Mutating a nanobody against a DUF4440 protein

The target was a DUF4440 domain-containing protein from Actinomycetes. The site on it spanned helices, strands and loops, combining a hydrophobic patch with polar and charged surroundings.

Target sequence: MSDSDLQEIRDVVARIEHAQHGELVEEFVSLFRADAVWTTGHGKRLYGRDAIAEFTAGVLPGSTAEGTATYEVDRVLFLRPDVAAVTVRQQYRSRSGAETAAGAPMYVMTKEDGRWLLAANQNTIVVGSA

The binder was a 124-residue nanobody with this starting sequence: QVQLVESGGGLVQPGGSLRLSCAASGFTFSDYAMAWFRQAPGKEREGVSWLSRDGSVATYVDSVKDRFTISRHNANNTVYLQMNMLKPEDTAIYYCAAGRSLFAIGFNGDPKYWGQGTQVTVSS

Residues are numbered sequentially along each chain, not by an antibody scheme. Every structure and binding outcome described here was computed, not measured.

At the start, the binder's CDR3 loop reached from target Phe28, Trp38 and Leu60 across to Tyr92 and the Gly41–His42 loop. CDR2 lay against target Val59 and Glu66, while the framework met target His42, Lys44 and Arg45. Each variant was made from, and compared with, the best design so far, called the working design.

1. S52Y and G106L enlarged two small binder residues. Ser52 in CDR2 had rested against target Glu66, and Gly106 in CDR3 had grazed target Phe55 and Val59. Predicted binding fell sharply relative to the working design. The variant could not be placed reliably on the target. Crowding is a plausible cause, though either mutation could have been responsible.

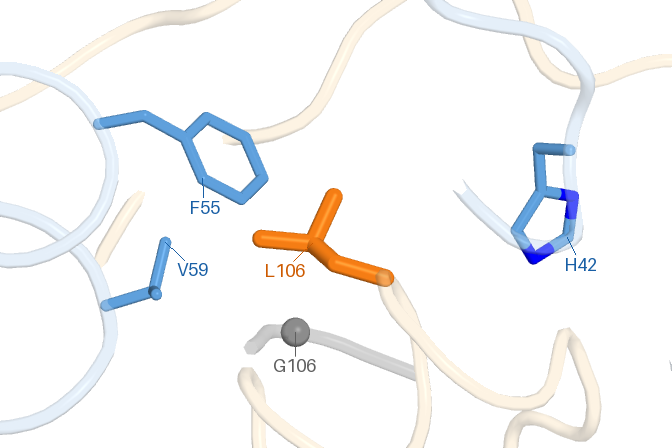
G106L is shown near target His42, Phe55 and Val59, with the old residue in gray, the new one in orange and target residues in blue. Here and below, any dashes link polar atoms that lie close in one sampled model; the discussion ignores those that don't recur across predictions.

2. N108D put a charge on CDR3's Asn108, which had hydrogen-bonded to target Tyr71 and Tyr92 and, through its backbone, to Gly41 and Asn123. The computed verdict was a severely impaired binder. No trustworthy pose emerged. Aspartate has nearly the shape of asparagine, so the added charge or the loss of the amide's hydrogen-bond donor probably mattered.

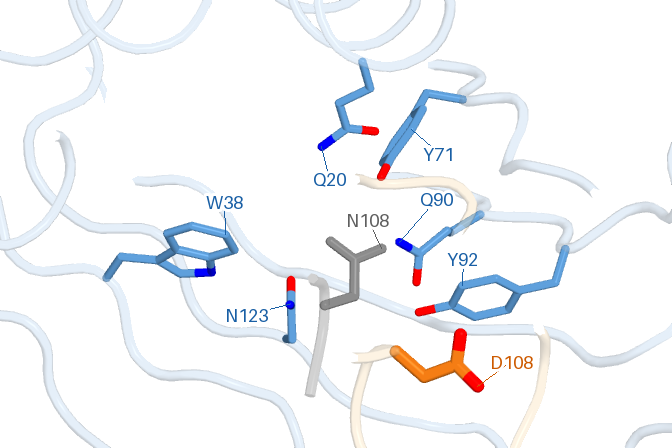
N108D, laid onto the earlier design's pose, is shown with target Tyr71, Tyr92 and Asn123.

3. F107Y added a hydroxyl to CDR3's Phe107, which sat among target Gln20, Phe28, Trp38, Phe55, Thr56, Val59 and Leu60. This variant was predicted to bind much worse. Tyrosine kept those neighbours and hydrogen-bonded to target Thr56, while binder Arg45 lost its backbone bond to target His42. The new bond may not have repaid the cost of burying a polar group in a largely hydrophobic pocket.

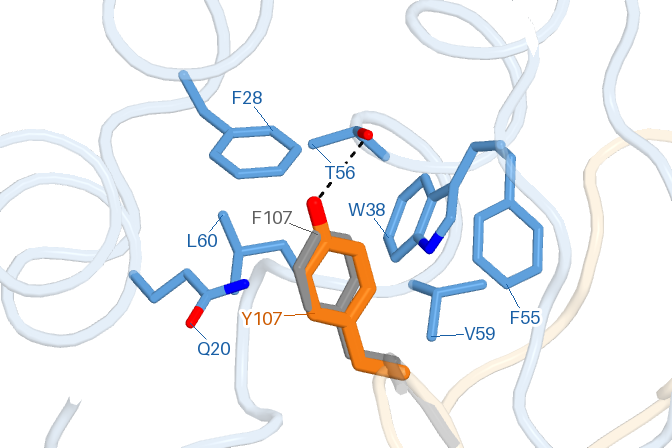
F107Y is shown among target Phe28, Trp38, Thr56 and Leu60.

4. R100P and F107M changed CDR3's Arg100, which touched target Thr100, and the pocket residue Phe107. With both in place, the modelled binder appeared to match the working design, and neither was kept. Pro100 still touched target Thr100, and Met107 met target Phe28, Trp38, Thr56, Val59 and Leu60. Methionine seemed an acceptable nonpolar filling, although the pair could have concealed opposing effects.

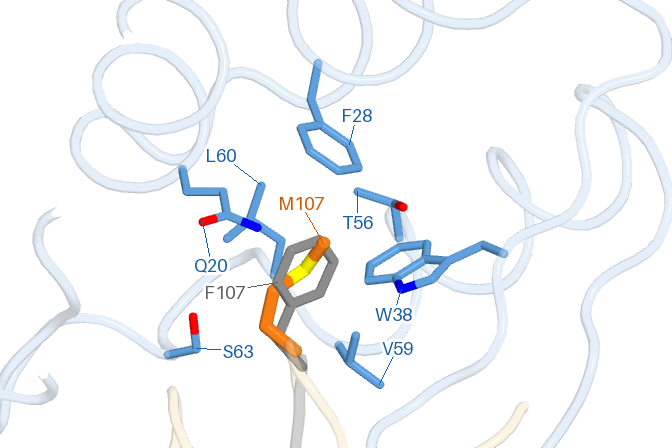
F107M is shown with target Phe28, Trp38, Val59 and Leu60.

5. S52N and F107R replaced binder Ser52, beside target Glu66, and binder Phe107, in the hydrophobic pocket. Predicted affinity showed a steep decline. The complex had no dependable arrangement. Burying arginine's charge is the likelier explanation, but its effect was not separated from that of S52N.

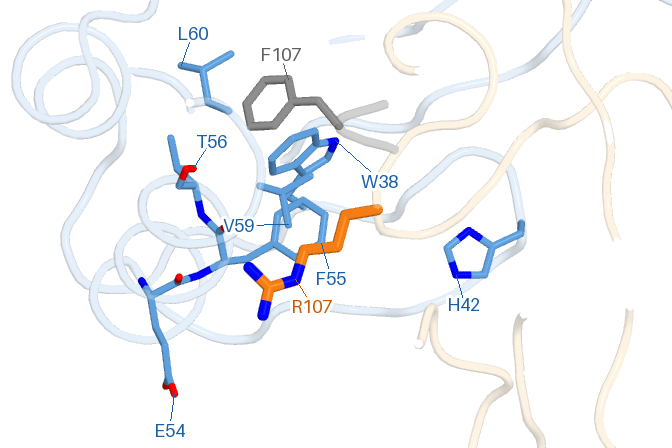
F107R, laid onto the earlier design's pose, is shown with target Trp38, Phe55, Val59 and Leu60.

6. T59S and D110Y came together. CDR2's Thr59 had brushed target Gly58 and Val59, while CDR3's Asp110 had hydrogen-bonded to the target's Gly41 backbone and Tyr92 and leaned on Tyr92 and Ile125. Predicted binding rose, and this variant became the working design. Ser59 remained peripheral, and Tyr110 lay against target Gly41 and Ile125 without the aspartate's hydrogen bonds. Removing a charge beside nonpolar Ile125 may have helped, though neither mutation can take sole credit.

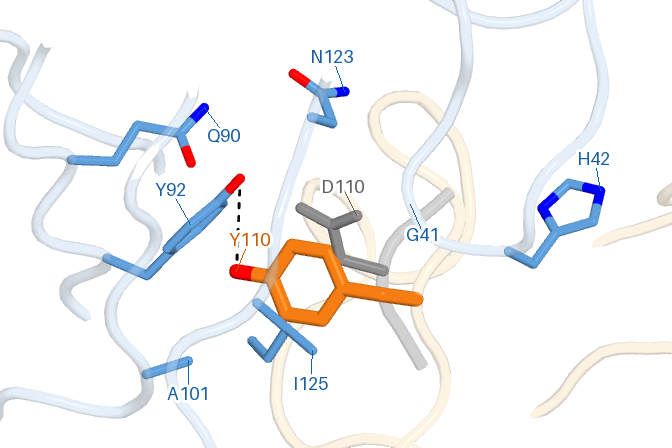
D110Y is shown with target Gly41, Tyr92 and Ile125.

7. W50L and S101N altered CDR2's Trp50, which lay on target Val59, and CDR3's Ser101, which only skimmed target Glu66 and Thr100. The prediction was a greatly weakened binder. Its position on the target was uncertain, so contacts could not show whether the lost aromatic surface or the larger residue at 101 was to blame.

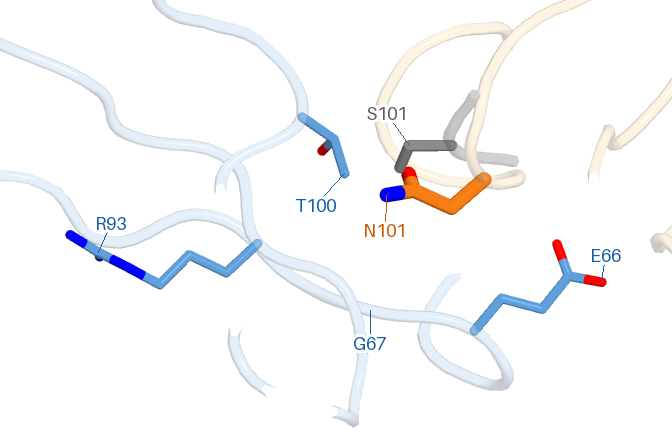
S101N is shown near target Glu66, Gly67, Arg93 and Thr100.

8. R53E and F103W reversed a charge and enlarged a ring. CDR2's Arg53 had formed a salt bridge with target Glu66, and CDR3's Phe103 had nestled among target Gln20, Ser63, Thr64, Thr68, Ala69 and Tyr92. The variant was expected to bind far less well. No reliable complex was obtained. Repulsion from Glu66, an oversized tryptophan or both could account for this.

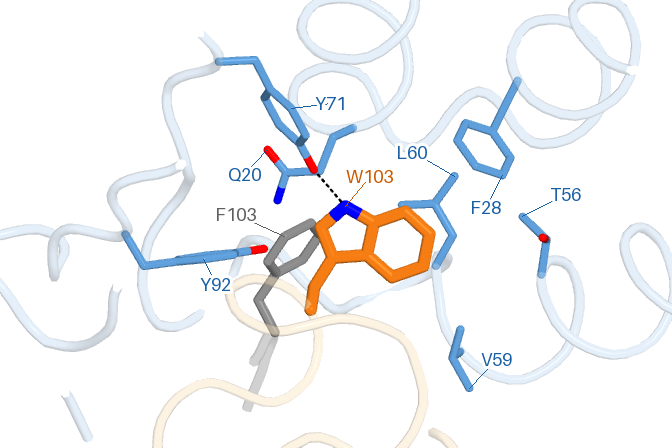
F103W is shown with target Gln20, Phe28, Tyr71 and Tyr92.

9. F103L put a smaller, aliphatic side chain in place of binder Phe103, which, besides its packing contacts, shared a backbone hydrogen bond with target Ser63. In the prediction, this binder appeared to outbind the working design, and the mutation was carried forward. Leu103 touched target Gln20, Ser63, Thr68 and Tyr92 but lacked the backbone bond. Binder Ser101 gained contact with target Tyr92, and binder Asn108 gained a hydrogen bond to target Asn123. The smaller residue may have let the rest of the loop settle more favorably.

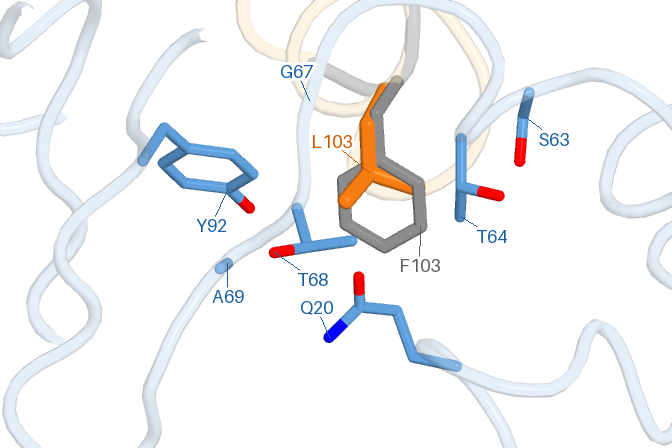
F103L is shown among target Gln20, Ser63, Thr68 and Tyr92.

10. F107M was next made alone, at a stage when binder Phe107 contacted target Phe28, Trp38, Thr56 and Leu60. Computed affinity improved, and the variant became the working design. Met107 gave up Trp38 and picked up target Val59, while binder Trp50 reached target Phe55. A flexible, nonpolar chain probably adapted to the pocket better than a rigid ring, without the polarity of tyrosine or arginine.

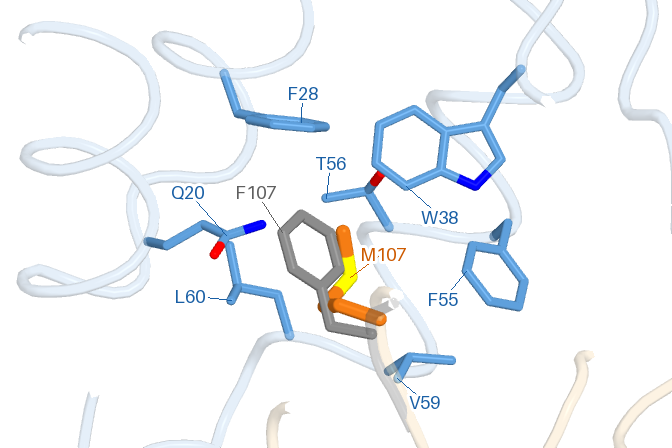
F107M is shown among target Phe28, Trp38, Thr56, Val59 and Leu60.

11. Y110S removed the ring of binder Tyr110, which by now covered target Gly41, Gln90, Tyr92, Gly103, Asn123, Thr124 and Ile125 and hydrogen-bonded to Gln90. Predicted binding was about level, and the working design kept tyrosine. Ser110 touched only target Ile125, but binder Asn108 gained a hydrogen bond to target Gln90 and contact with Asn123. Either that compensated, or the ring contributed less than its broad footprint suggested.

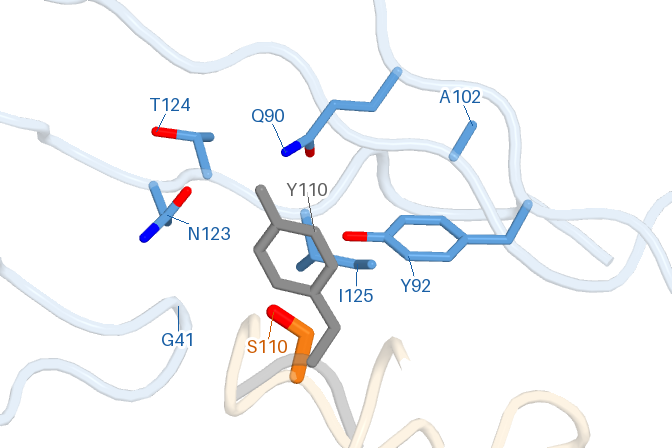
Y110S is shown with target Gly41, Gln90, Asn123 and Ile125.

12. S101G stripped the side chain from binder Ser101, which rested on target Tyr92. The computed verdict was a much poorer binder. It had no well-defined pose. Beyond removing a contact, glycine may have made CDR3 too flexible to hold its binding shape.

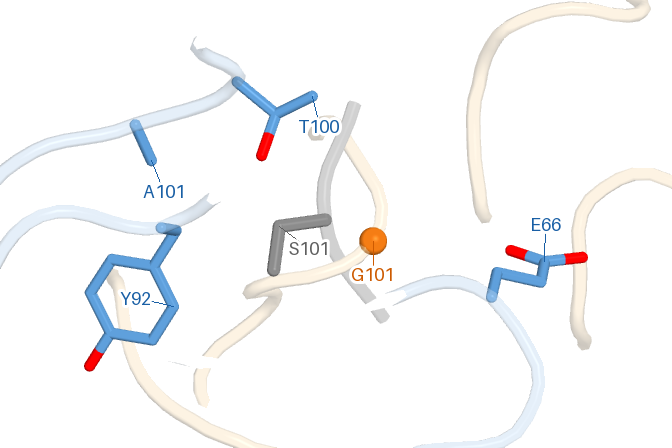
S101G, laid onto the earlier design's pose, is shown with target Glu66, Tyr92 and Thr100.

13. L102F introduced a ring at CDR3's Leu102, which lay against target Ser63. The variant was predicted to bind far worse. Phe102 still touched Ser63, but binder Glu44 lost its contact with target Lys44 and its salt bridge to target Arg45, and binder Trp50 left target Phe55. These distant losses suggest that the bulkier residue shifted how the nanobody sat.

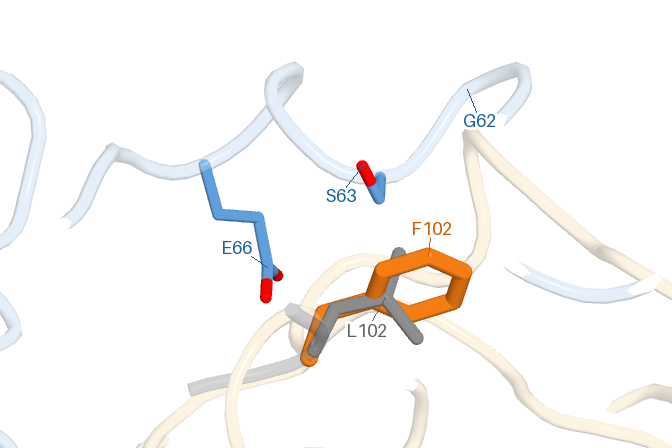
L102F is shown beside target Gly62, Ser63 and Glu66.

14. R100P, this time alone, replaced binder Arg100 next to target Thr100. With proline in place, the modelled binder appeared to underperform the working design. The Thr100 contact survived and backbone bonds formed elsewhere, but binder Ser101 left target Tyr92 and binder Arg45 lost its bond to target His42. Proline may have reshaped the loop. A similar cost could have offset F107M in variant 4, although that background differed.

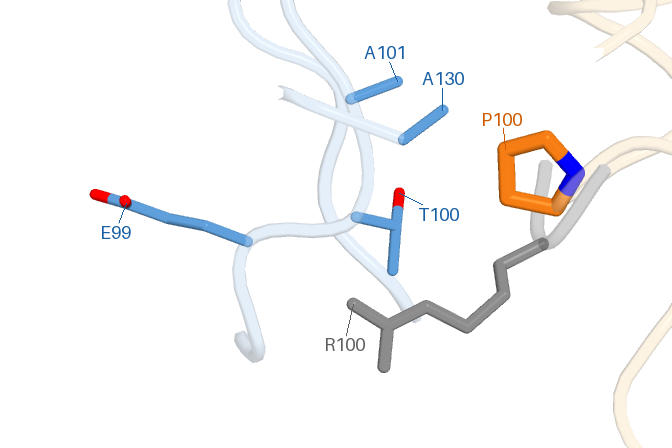
R100P is shown near target Glu99, Thr100 and Ala101.

15. R100V put a short, branched side chain at the same binder position, where arginine touched target Thr100. Predicted affinity declined. Val100 met target Thr100 and Ala101, yet binder Ser101 again lost target Tyr92, and binder Asn108 traded a hydrogen bond to target Asn123 for one to Tyr71. Valine and proline both restrict the backbone, so arginine may have better suited the local loop shape.

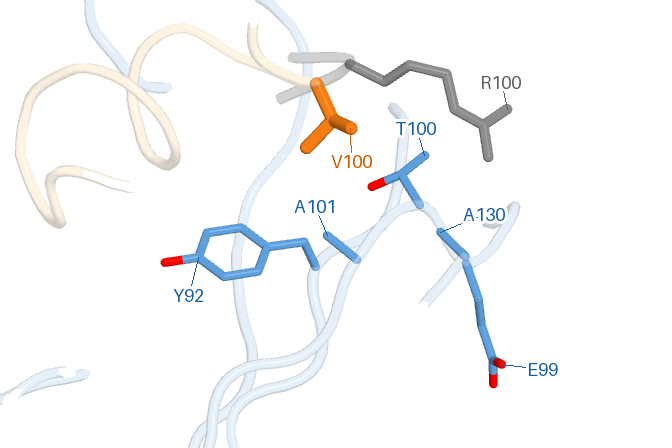
R100V is shown with target Tyr92, Thr100 and Ala101.

16. S52R placed a long, positive side chain at binder Ser52, now only in glancing contact with target Glu66. Predicted binding dropped steeply. Arg52 lay against target Ala65 instead of pairing with Glu66, and binder Arg53 lost its salt bridge to that glutamate. Binder Glu44 also lost contacts with target Lys44 and the Arg45 backbone. The extra arginine probably disturbed a charge pair that was already satisfied.

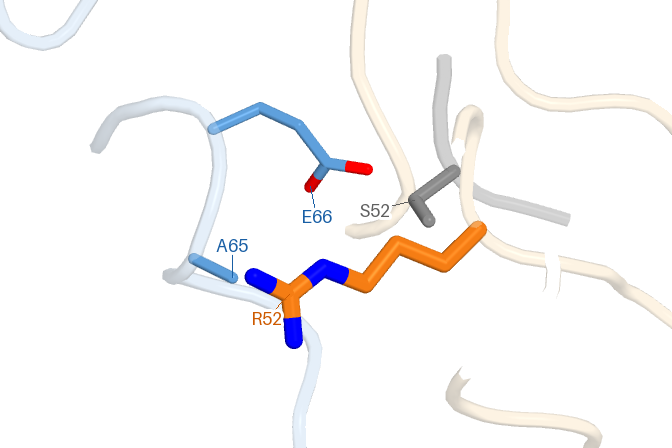
S52R is shown beside target Ala65 and Glu66.

17. Y110K put a positive charge where binder Tyr110 had spread across target Gly41, Gln90, Tyr92, Ile125 and their neighbours. The prediction was a badly impaired binder. It could not be positioned with confidence. Since serine was tolerated here, lysine's charge on a long chain is a likelier cause than loss of the ring.

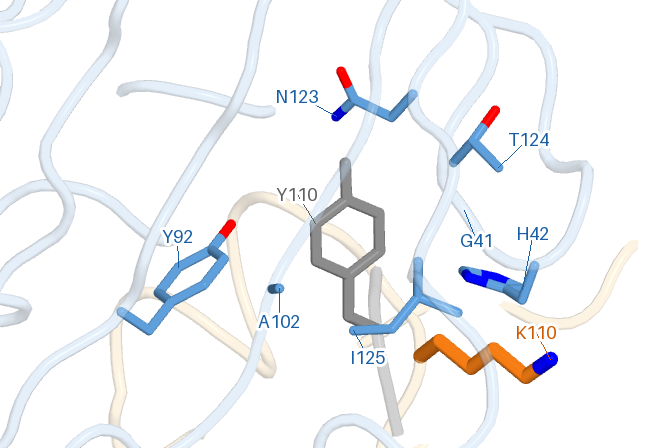
Y110K is shown with target Gly41, His42, Tyr92 and Ile125.

18. S101D introduced a carboxylate at binder Ser101, next to target Tyr92. This variant was expected to bind much more weakly. Asp101 touched and hydrogen-bonded to target Thr100 in place of the Tyr92 contact, and binder Trp50 lost target Phe55. The extra bulk, or a negative charge near target Glu66, may have outweighed the new bond.

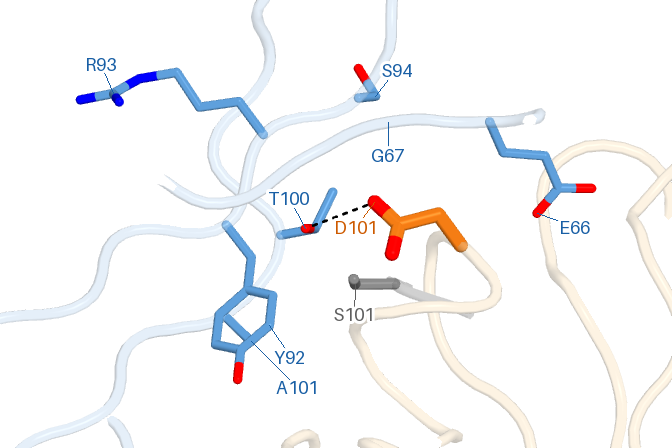
S101D is shown among target Glu66, Tyr92, Arg93 and Thr100.

The best design overall was variant 10, which carried T59S, F103L, F107M and D110Y. It was predicted to bind far better than the starting nanobody, and its interface was modelled with confidence.

Final sequence: QVQLVESGGGLVQPGGSLRLSCAASGFTFSDYAMAWFRQAPGKEREGVSWLSRDGSVASYVDSVKDRFTISRHNANNTVYLQMNMLKPEDTAIYYCAAGRSLLAIGMNGYPKYWGQGTQVTVSS

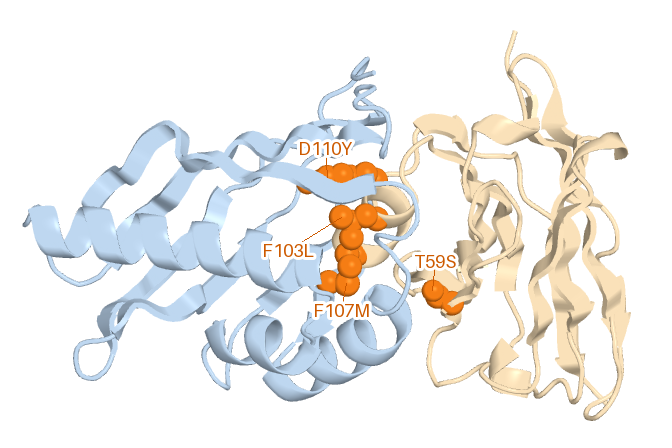
The whole final complex is shown with the target in pale blue, the binder in pale orange and the side chains that differ from the start as orange spheres.

Against this target, the predictions favor an interface carried by CDR3, with hydrophobic side chains of moderate size. Binder position 107 did best with methionine in the pocket formed by target Phe28, Thr56, Val59 and Leu60, and position 103 with leucine against target Ser63, Thr68 and Tyr92. Leucine was also preferred to phenylalanine at binder position 102. Polar anchoring came from binder Asn108 and Gly109, whose backbones bonded to target Gly41 and His42, with the neutral amide of Asn108 reaching target Tyr92 and Asn123.

Around that core, the predictions favor arginine at binder position 100, serine at 101 and an uncharged residue, tyrosine or serine, at 110. In CDR2, the best design kept a small Ser52 beside Arg53, which paired with target Glu66, and kept Trp50 against target Phe55 and Val59, although neither Arg53 nor Trp50 was changed alone. The framework contacts with target His42, Lys44 and Arg45 were present in the final model but were never tested directly.

The predictions argue against polar groups at binder position 107, acids at 101 or 108, lysine at 110, arginine at 52, and residues likely to loosen or constrain the loop at 100 and 101. A new hydrogen bond or a wider footprint was no guarantee of better predicted binding, so each mutation is best judged by its effect on the whole interface.